Scientist: The target is chorismate mutase from the Terrabacteria group. Where does the nanobody sit?

Colleague: Against a helical surface and its adjoining loops. All structures and outcomes here are computed, with no experimental measurements behind them.

Scientist: The target sequence is: MVFAIRGATTVDTDSKEDIIQSTQELLNEIIEKNQIKKDDIVFILFTMTKDLKSTFPAYAARLMGFTDVPLICAQELDIEGALEKCIRVLVLIQKDSVFKPKHVYLKRARSLREDLN

The starting nanobody is: EVQLVESGGGLVQPGGSLRLSCAASGFTSRIMAMGWFRQAPGQEREFVALIRIVFGNPDYSDSARGRFTISRDNAKNTVYLQMNSLKPEDTGVYFCAAKTLITPNPYEGFEYWGQGTQVTVSS

Numbering is sequential along each chain, without an antibody scheme. The first candidate changes nanobody Phe55 to Gln. This CDR2 ring rests against target Ile31, Lys37, Lys38, Gly65 and Phe66.

Colleague: That is predicted to weaken binding greatly, so Phe stays. No reliable pose emerges; a polar amide probably cannot replace the broad, nonpolar ring.

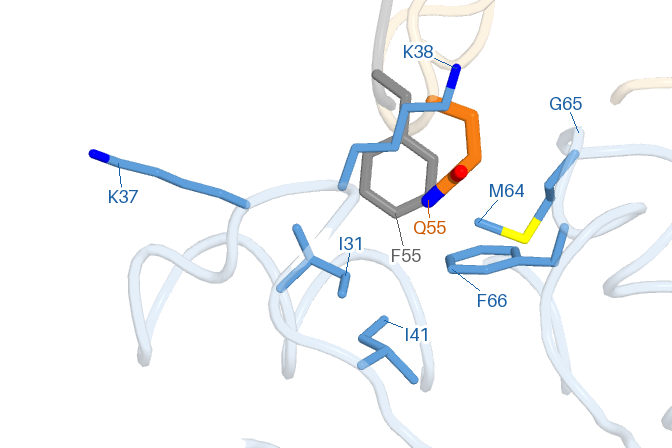
Phe55 to Gln, old side chain gray and new orange, with target residues including Ile31, Lys38 and Phe66 in blue. Dashes in these pictures mark polar contacts in a single prediction; the discussion ignores those that don't recur across predictions.

Scientist: What about Leu101 to Met in CDR3? Leucine contacts target Ile20 and Gln21.

Colleague: Binding is predicted to strengthen, and this becomes the reference, the design each candidate is built on and compared with. Methionine keeps both contacts and adds target Glu17, probably through its longer reach.

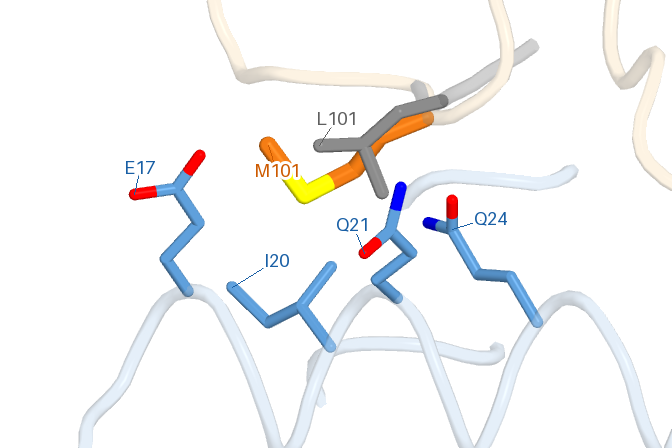
Leu101 to Met, with target Glu17, Ile20 and Gln21.

Scientist: And Thr100 to Ser in CDR3? Threonine hydrogen-bonds to target Gln21.

Colleague: Predicted binding is essentially unchanged, so Thr stays. Serine only grazes Gln21, suggesting that the bond contributes little.

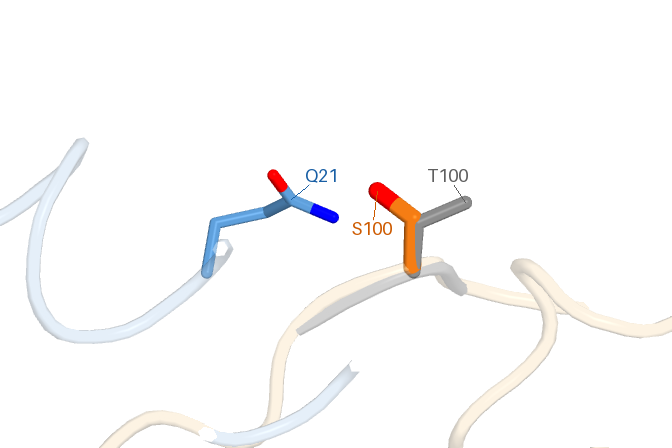
Thr100 to Ser, with target Gln21.

Scientist: Next come Arg52 to Ile in CDR2, with Thr100 to Arg and Phe110 to Tyr in CDR3. In the reference, Arg52 brushes target Met64, Thr100 bonds to target Gln21, and Phe110 has no steady contact.

Colleague: Together they are predicted to strengthen binding, and all carry forward. Ile52 settles against Met64, Arg100 skims target Gln21 and Gln24, and Tyr110 makes no lasting contact. Nanobody Val54 loses target Asn28. A better hydrophobic match to Met64 is plausible, but no single mutation can take the credit.

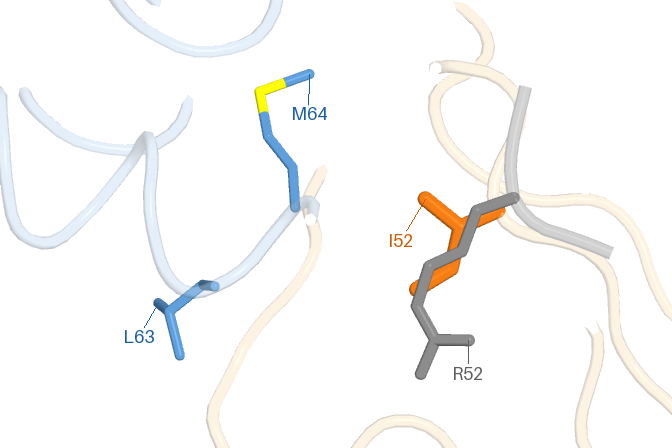
Arg52 to Ile, with target Leu63 and Met64.

Scientist: What does Lys99 to Leu do? This CDR3 lysine has no stable target contact.

Colleague: It is predicted to strengthen binding and joins the reference. Leucine has none either, so the contacts leave the gain unexplained.

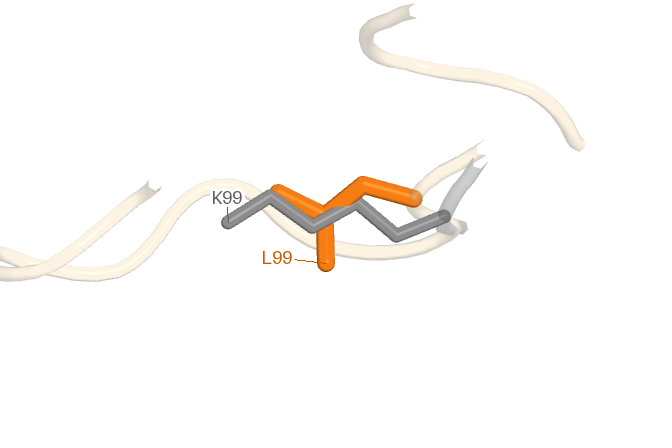
Lys99 to Leu, with no target residue near enough to draw.

Scientist: How about Phe55 to His? The ring now lies against target Ile31, Lys38, Gly65 and Phe66.

Colleague: Predicted binding weakens, so Phe remains. Histidine only brushes target Lys38 and Met64, and nanobody Ile102 loses Met64. The smaller, more polar ring seems unable to cover this patch.

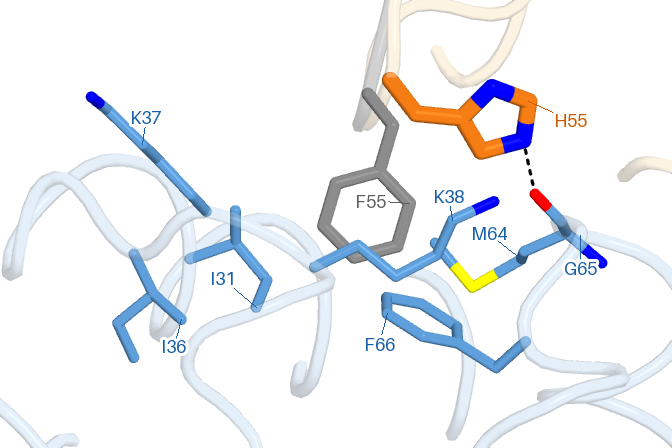
Phe55 to His, with target Ile31, Lys38, Met64 and Phe66.

Scientist: Next door is Val54 to Leu. Valine touches target Ile31, Met64 and Phe66.

Colleague: This is predicted to weaken binding and is dropped. Leucine keeps those partners and adds target Asn28, but nanobody Phe55 loses target Ile31. The extra bulk may displace the neighbouring ring.

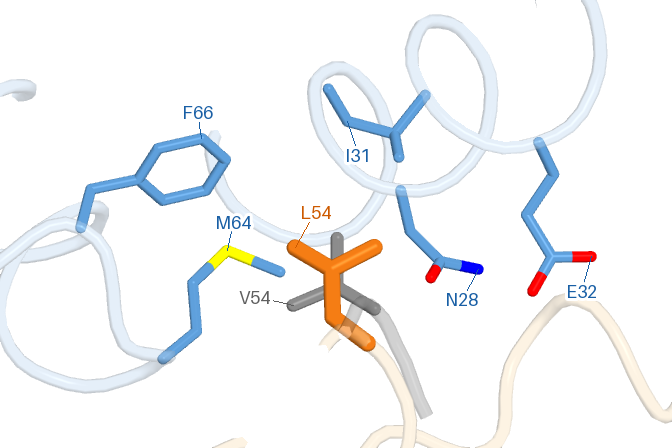
Val54 to Leu, with target Asn28, Ile31, Met64 and Phe66.

Scientist: Another candidate combines nanobody Ile31 to Leu in CDR1 with Met101 to Phe and Ile102 to Asp in CDR3. Ile31 grazes target Asn28, and Met101 contacts target Glu17, Ile20 and Gln21. Ile102 nestles against target Gln24, Leu63 and Met64, with a backbone hydrogen bond to Gln24.

Colleague: Binding is predicted to weaken sharply, and the reference stands. There is no dependable pose to inspect. Placing a charge beside Leu63 and Met64 could be costly, though the mutations' effects cannot be separated.

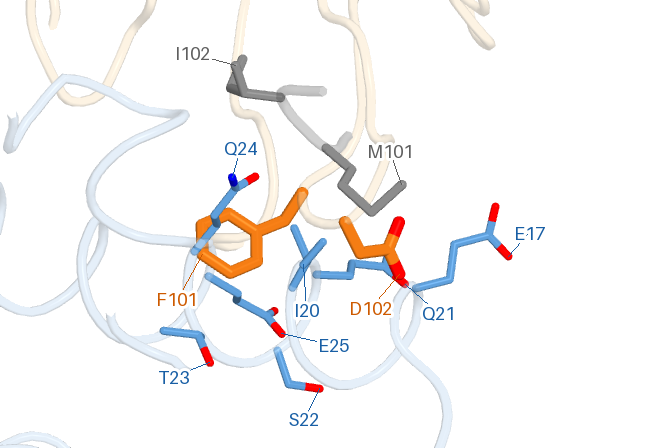
Ile102 to Asp and Met101 to Phe, laid onto the earlier design's pose, with target Glu17, Ile20, Gln21 and Gln24.

Scientist: What about Ile53 to His in CDR2, with Ile102 to Leu and Pro104 to Val in CDR3? Ile53 skims target Asn28 and Glu32, Ile102 has the contacts just described, and Pro104 leans on target Leu63.

Colleague: The set is predicted to weaken binding and is not kept. His53 grazes Asn28, and Val104 only brushes target Tyr59 and Leu63. Leu102 keeps the backbone bond, Leu63 and Met64 but loses packing against Gln24, while nanobody Phe55 loses target Gly65. A generally looser fit may be responsible.

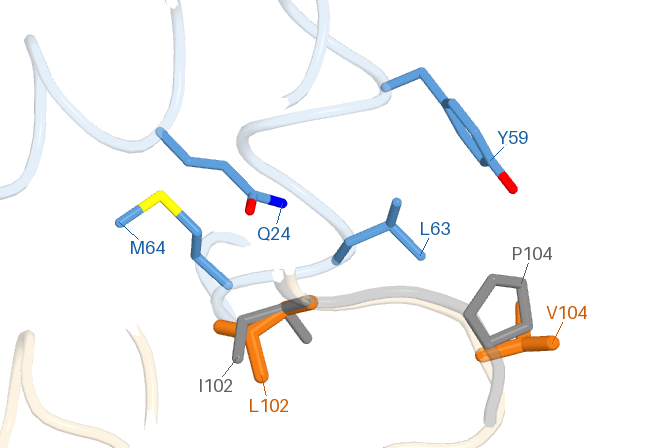
Ile102 to Leu and Pro104 to Val, with target Gln24, Tyr59, Leu63 and Met64.

Scientist: And Met101 to His, where methionine spans target Glu17, Ile20 and Gln21?

Colleague: Weaker binding is predicted, so Met stays. Histidine retains Glu17 and Gln21 but loses Ile20, which probably prefers a flexible, nonpolar partner.

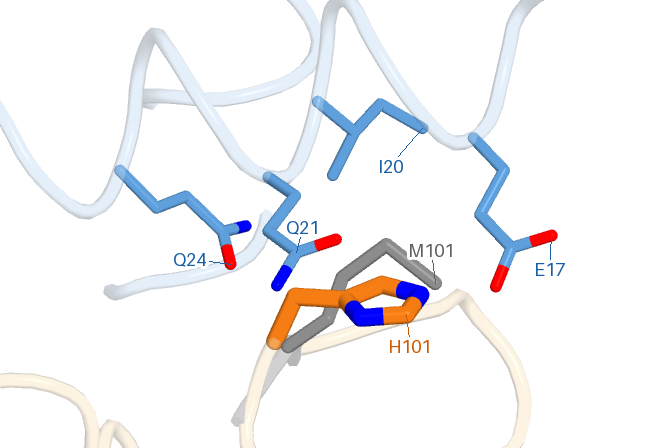
Met101 to His, with target Glu17, Ile20 and Gln21.

Scientist: What happens with Phe55 to Leu, facing target Ile31, Lys38, Gly65 and Phe66?

Colleague: It is predicted to weaken binding and is set aside. Leucine keeps all but Ile31. Nanobody Val54 trades target Phe66 for Asn28, and nanobody Ile102 loses target Met64. Hydrophobicity alone seems insufficient without the ring's size and shape.

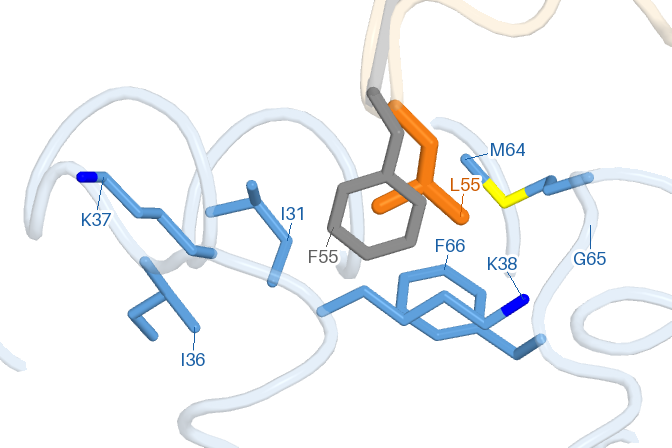
Phe55 to Leu, with target Ile31, Lys38, Gly65 and Phe66.

Scientist: In CDR1, how does Arg30 to Ser fare? Arginine lightly touches target Glu25.

Colleague: Predicted binding holds about level, and Arg stays. Serine touches Glu25 just as lightly, suggesting that the opposite charges were contributing little.

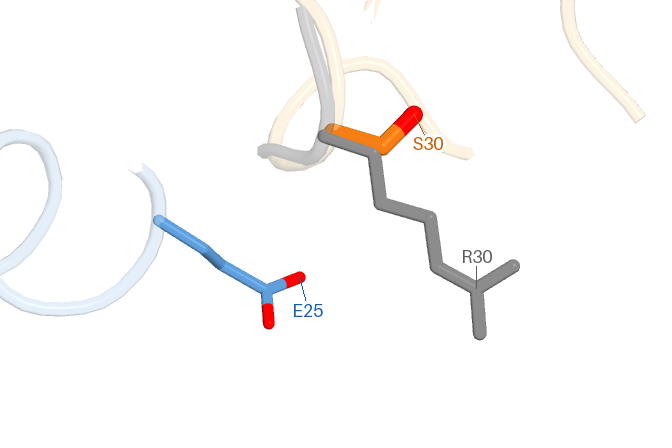
Arg30 to Ser, with target Glu25.

Scientist: Consider Met32 to Thr, Phe55 to Ile and Ile102 to Leu together. Met32, in CDR1, lies along target Gln24, Glu25 and Asn28. Phe55 covers the patch around target Ile31 and Phe66, and Ile102 meets target Gln24, Leu63 and Met64.

Colleague: They are predicted to weaken binding greatly, so none is kept. Thr32 merely grazes Gln24, Ile55 loses target Ile31, and Leu102 loses its Gln24 packing while keeping the bond. Target Asn28 gains backbone hydrogen bonds with nanobody Ser29 and Ile31, plus contact with nanobody Val54, but these apparently cannot offset the combined losses.

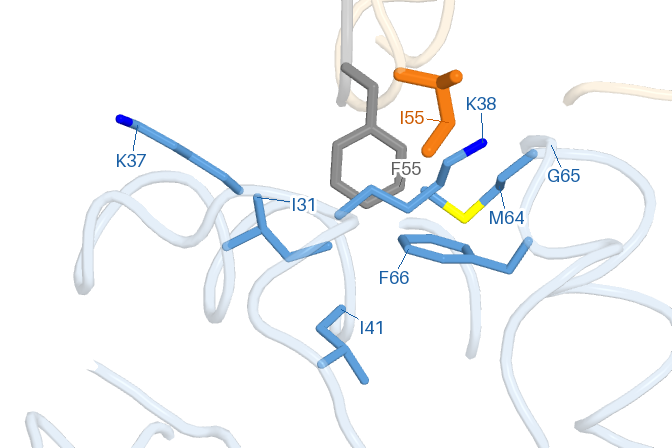
Phe55 to Ile, with target Ile31, Lys38, Gly65 and Phe66.

Scientist: And Arg100 to Lys? Arginine now just skims target Gln21.

Colleague: Little change in binding is predicted, so the reference stands. Lysine also skims Gln21, consistent with a tolerant, peripheral position.

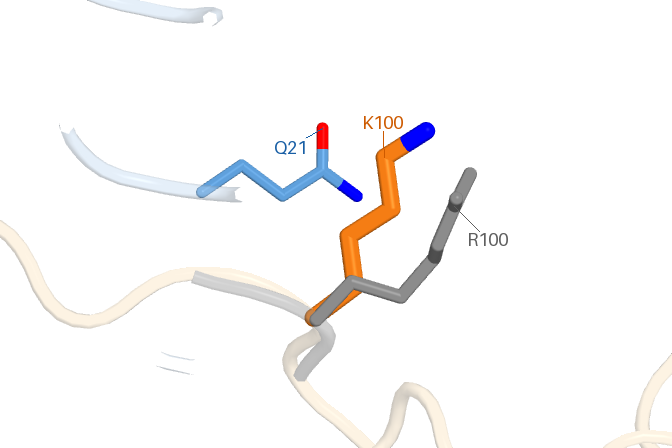
Arg100 to Lys, with target Gln21.

Scientist: What about Val54 to Tyr, where valine sits among target Ile31, Met64 and Phe66?

Colleague: Predicted binding weakens sharply, and Val stays. Tyrosine keeps Ile31 and both contacts and hydrogen-bonds to target Glu32, but leaves Met64 and Phe66. Nanobody Ser29 gains bonds to target Asn28 and Glu29. However, framework Arg72 loses its salt bridge to Glu32, and nanobody Ile102 loses Met64. The large ring probably shifts the interface.

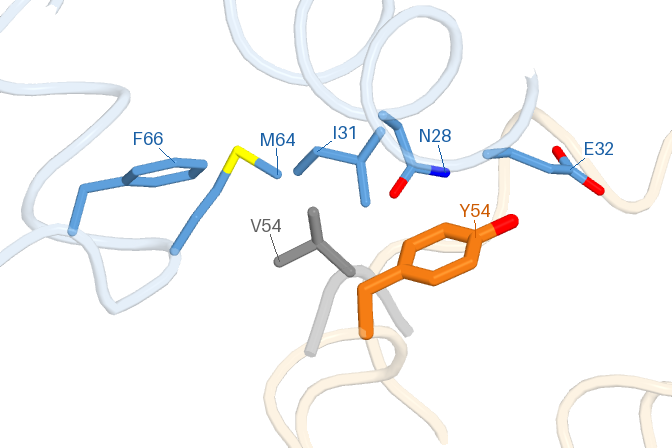
Val54 to Tyr, with target Ile31, Glu32, Met64 and Phe66.

Scientist: And Thr103 to Val in CDR3? Threonine brushes target Leu63.

Colleague: That is predicted to weaken binding, so Thr remains. Valine swaps a hydroxyl for a methyl and still brushes Leu63; the contacts do not explain the decline.

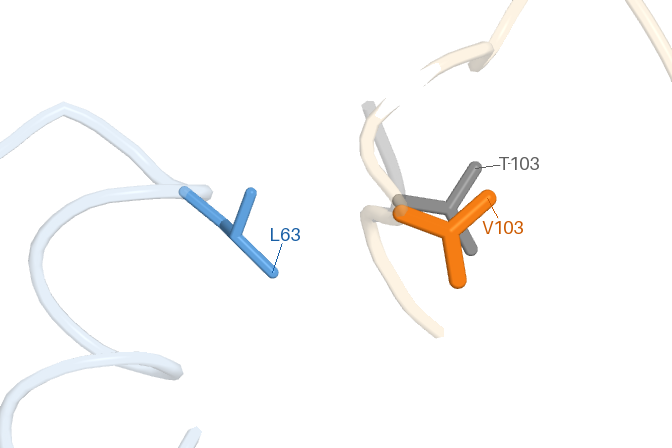
Thr103 to Val, with target Leu63.

Scientist: Which design is best overall?

Colleague: The one carrying Arg52 to Ile, Lys99 to Leu, Thr100 to Arg, Leu101 to Met and Phe110 to Tyr. It is predicted to bind far more strongly than the start, with a confidently modelled interface.

Its sequence is: EVQLVESGGGLVQPGGSLRLSCAASGFTSRIMAMGWFRQAPGQEREFVALIIIVFGNPDYSDSARGRFTISRDNAKNTVYLQMNSLKPEDTGVYFCAALRMITPNPYEGYEYWGQGTQVTVSS

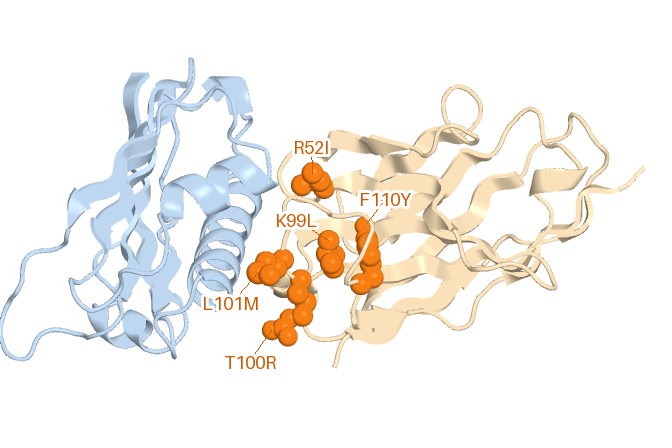
The final complex, target pale blue and nanobody pale orange, with side chains that differ from the start as orange spheres.

Scientist: What does this target want from a binder?

Colleague: The predictions favor closely fitted nonpolar side chains. In CDR2, that means Phe55 against target Ile31, Lys38, Gly65 and Phe66, beside a compact Val54. In CDR3, flexible Met101 reaches target Glu17, Ile20 and Gln21, while Leu99 and Thr103 are preferred for unclear reasons.

Nanobody Ile102 links target Gln24 to Leu63 and Met64, with nanobody Met32, Ile52 and Pro104 adding packing, though none of these is changed alone. Framework Arg72 pairs with target Glu32, and nanobody positions 30 and 100 appear tolerant.

The predictions argue against polar or smaller residues at nanobody position 55, extra bulk at 54, histidine at 101 and, tentatively, charge at 102. They also disfavor trading established packing for new hydrogen bonds.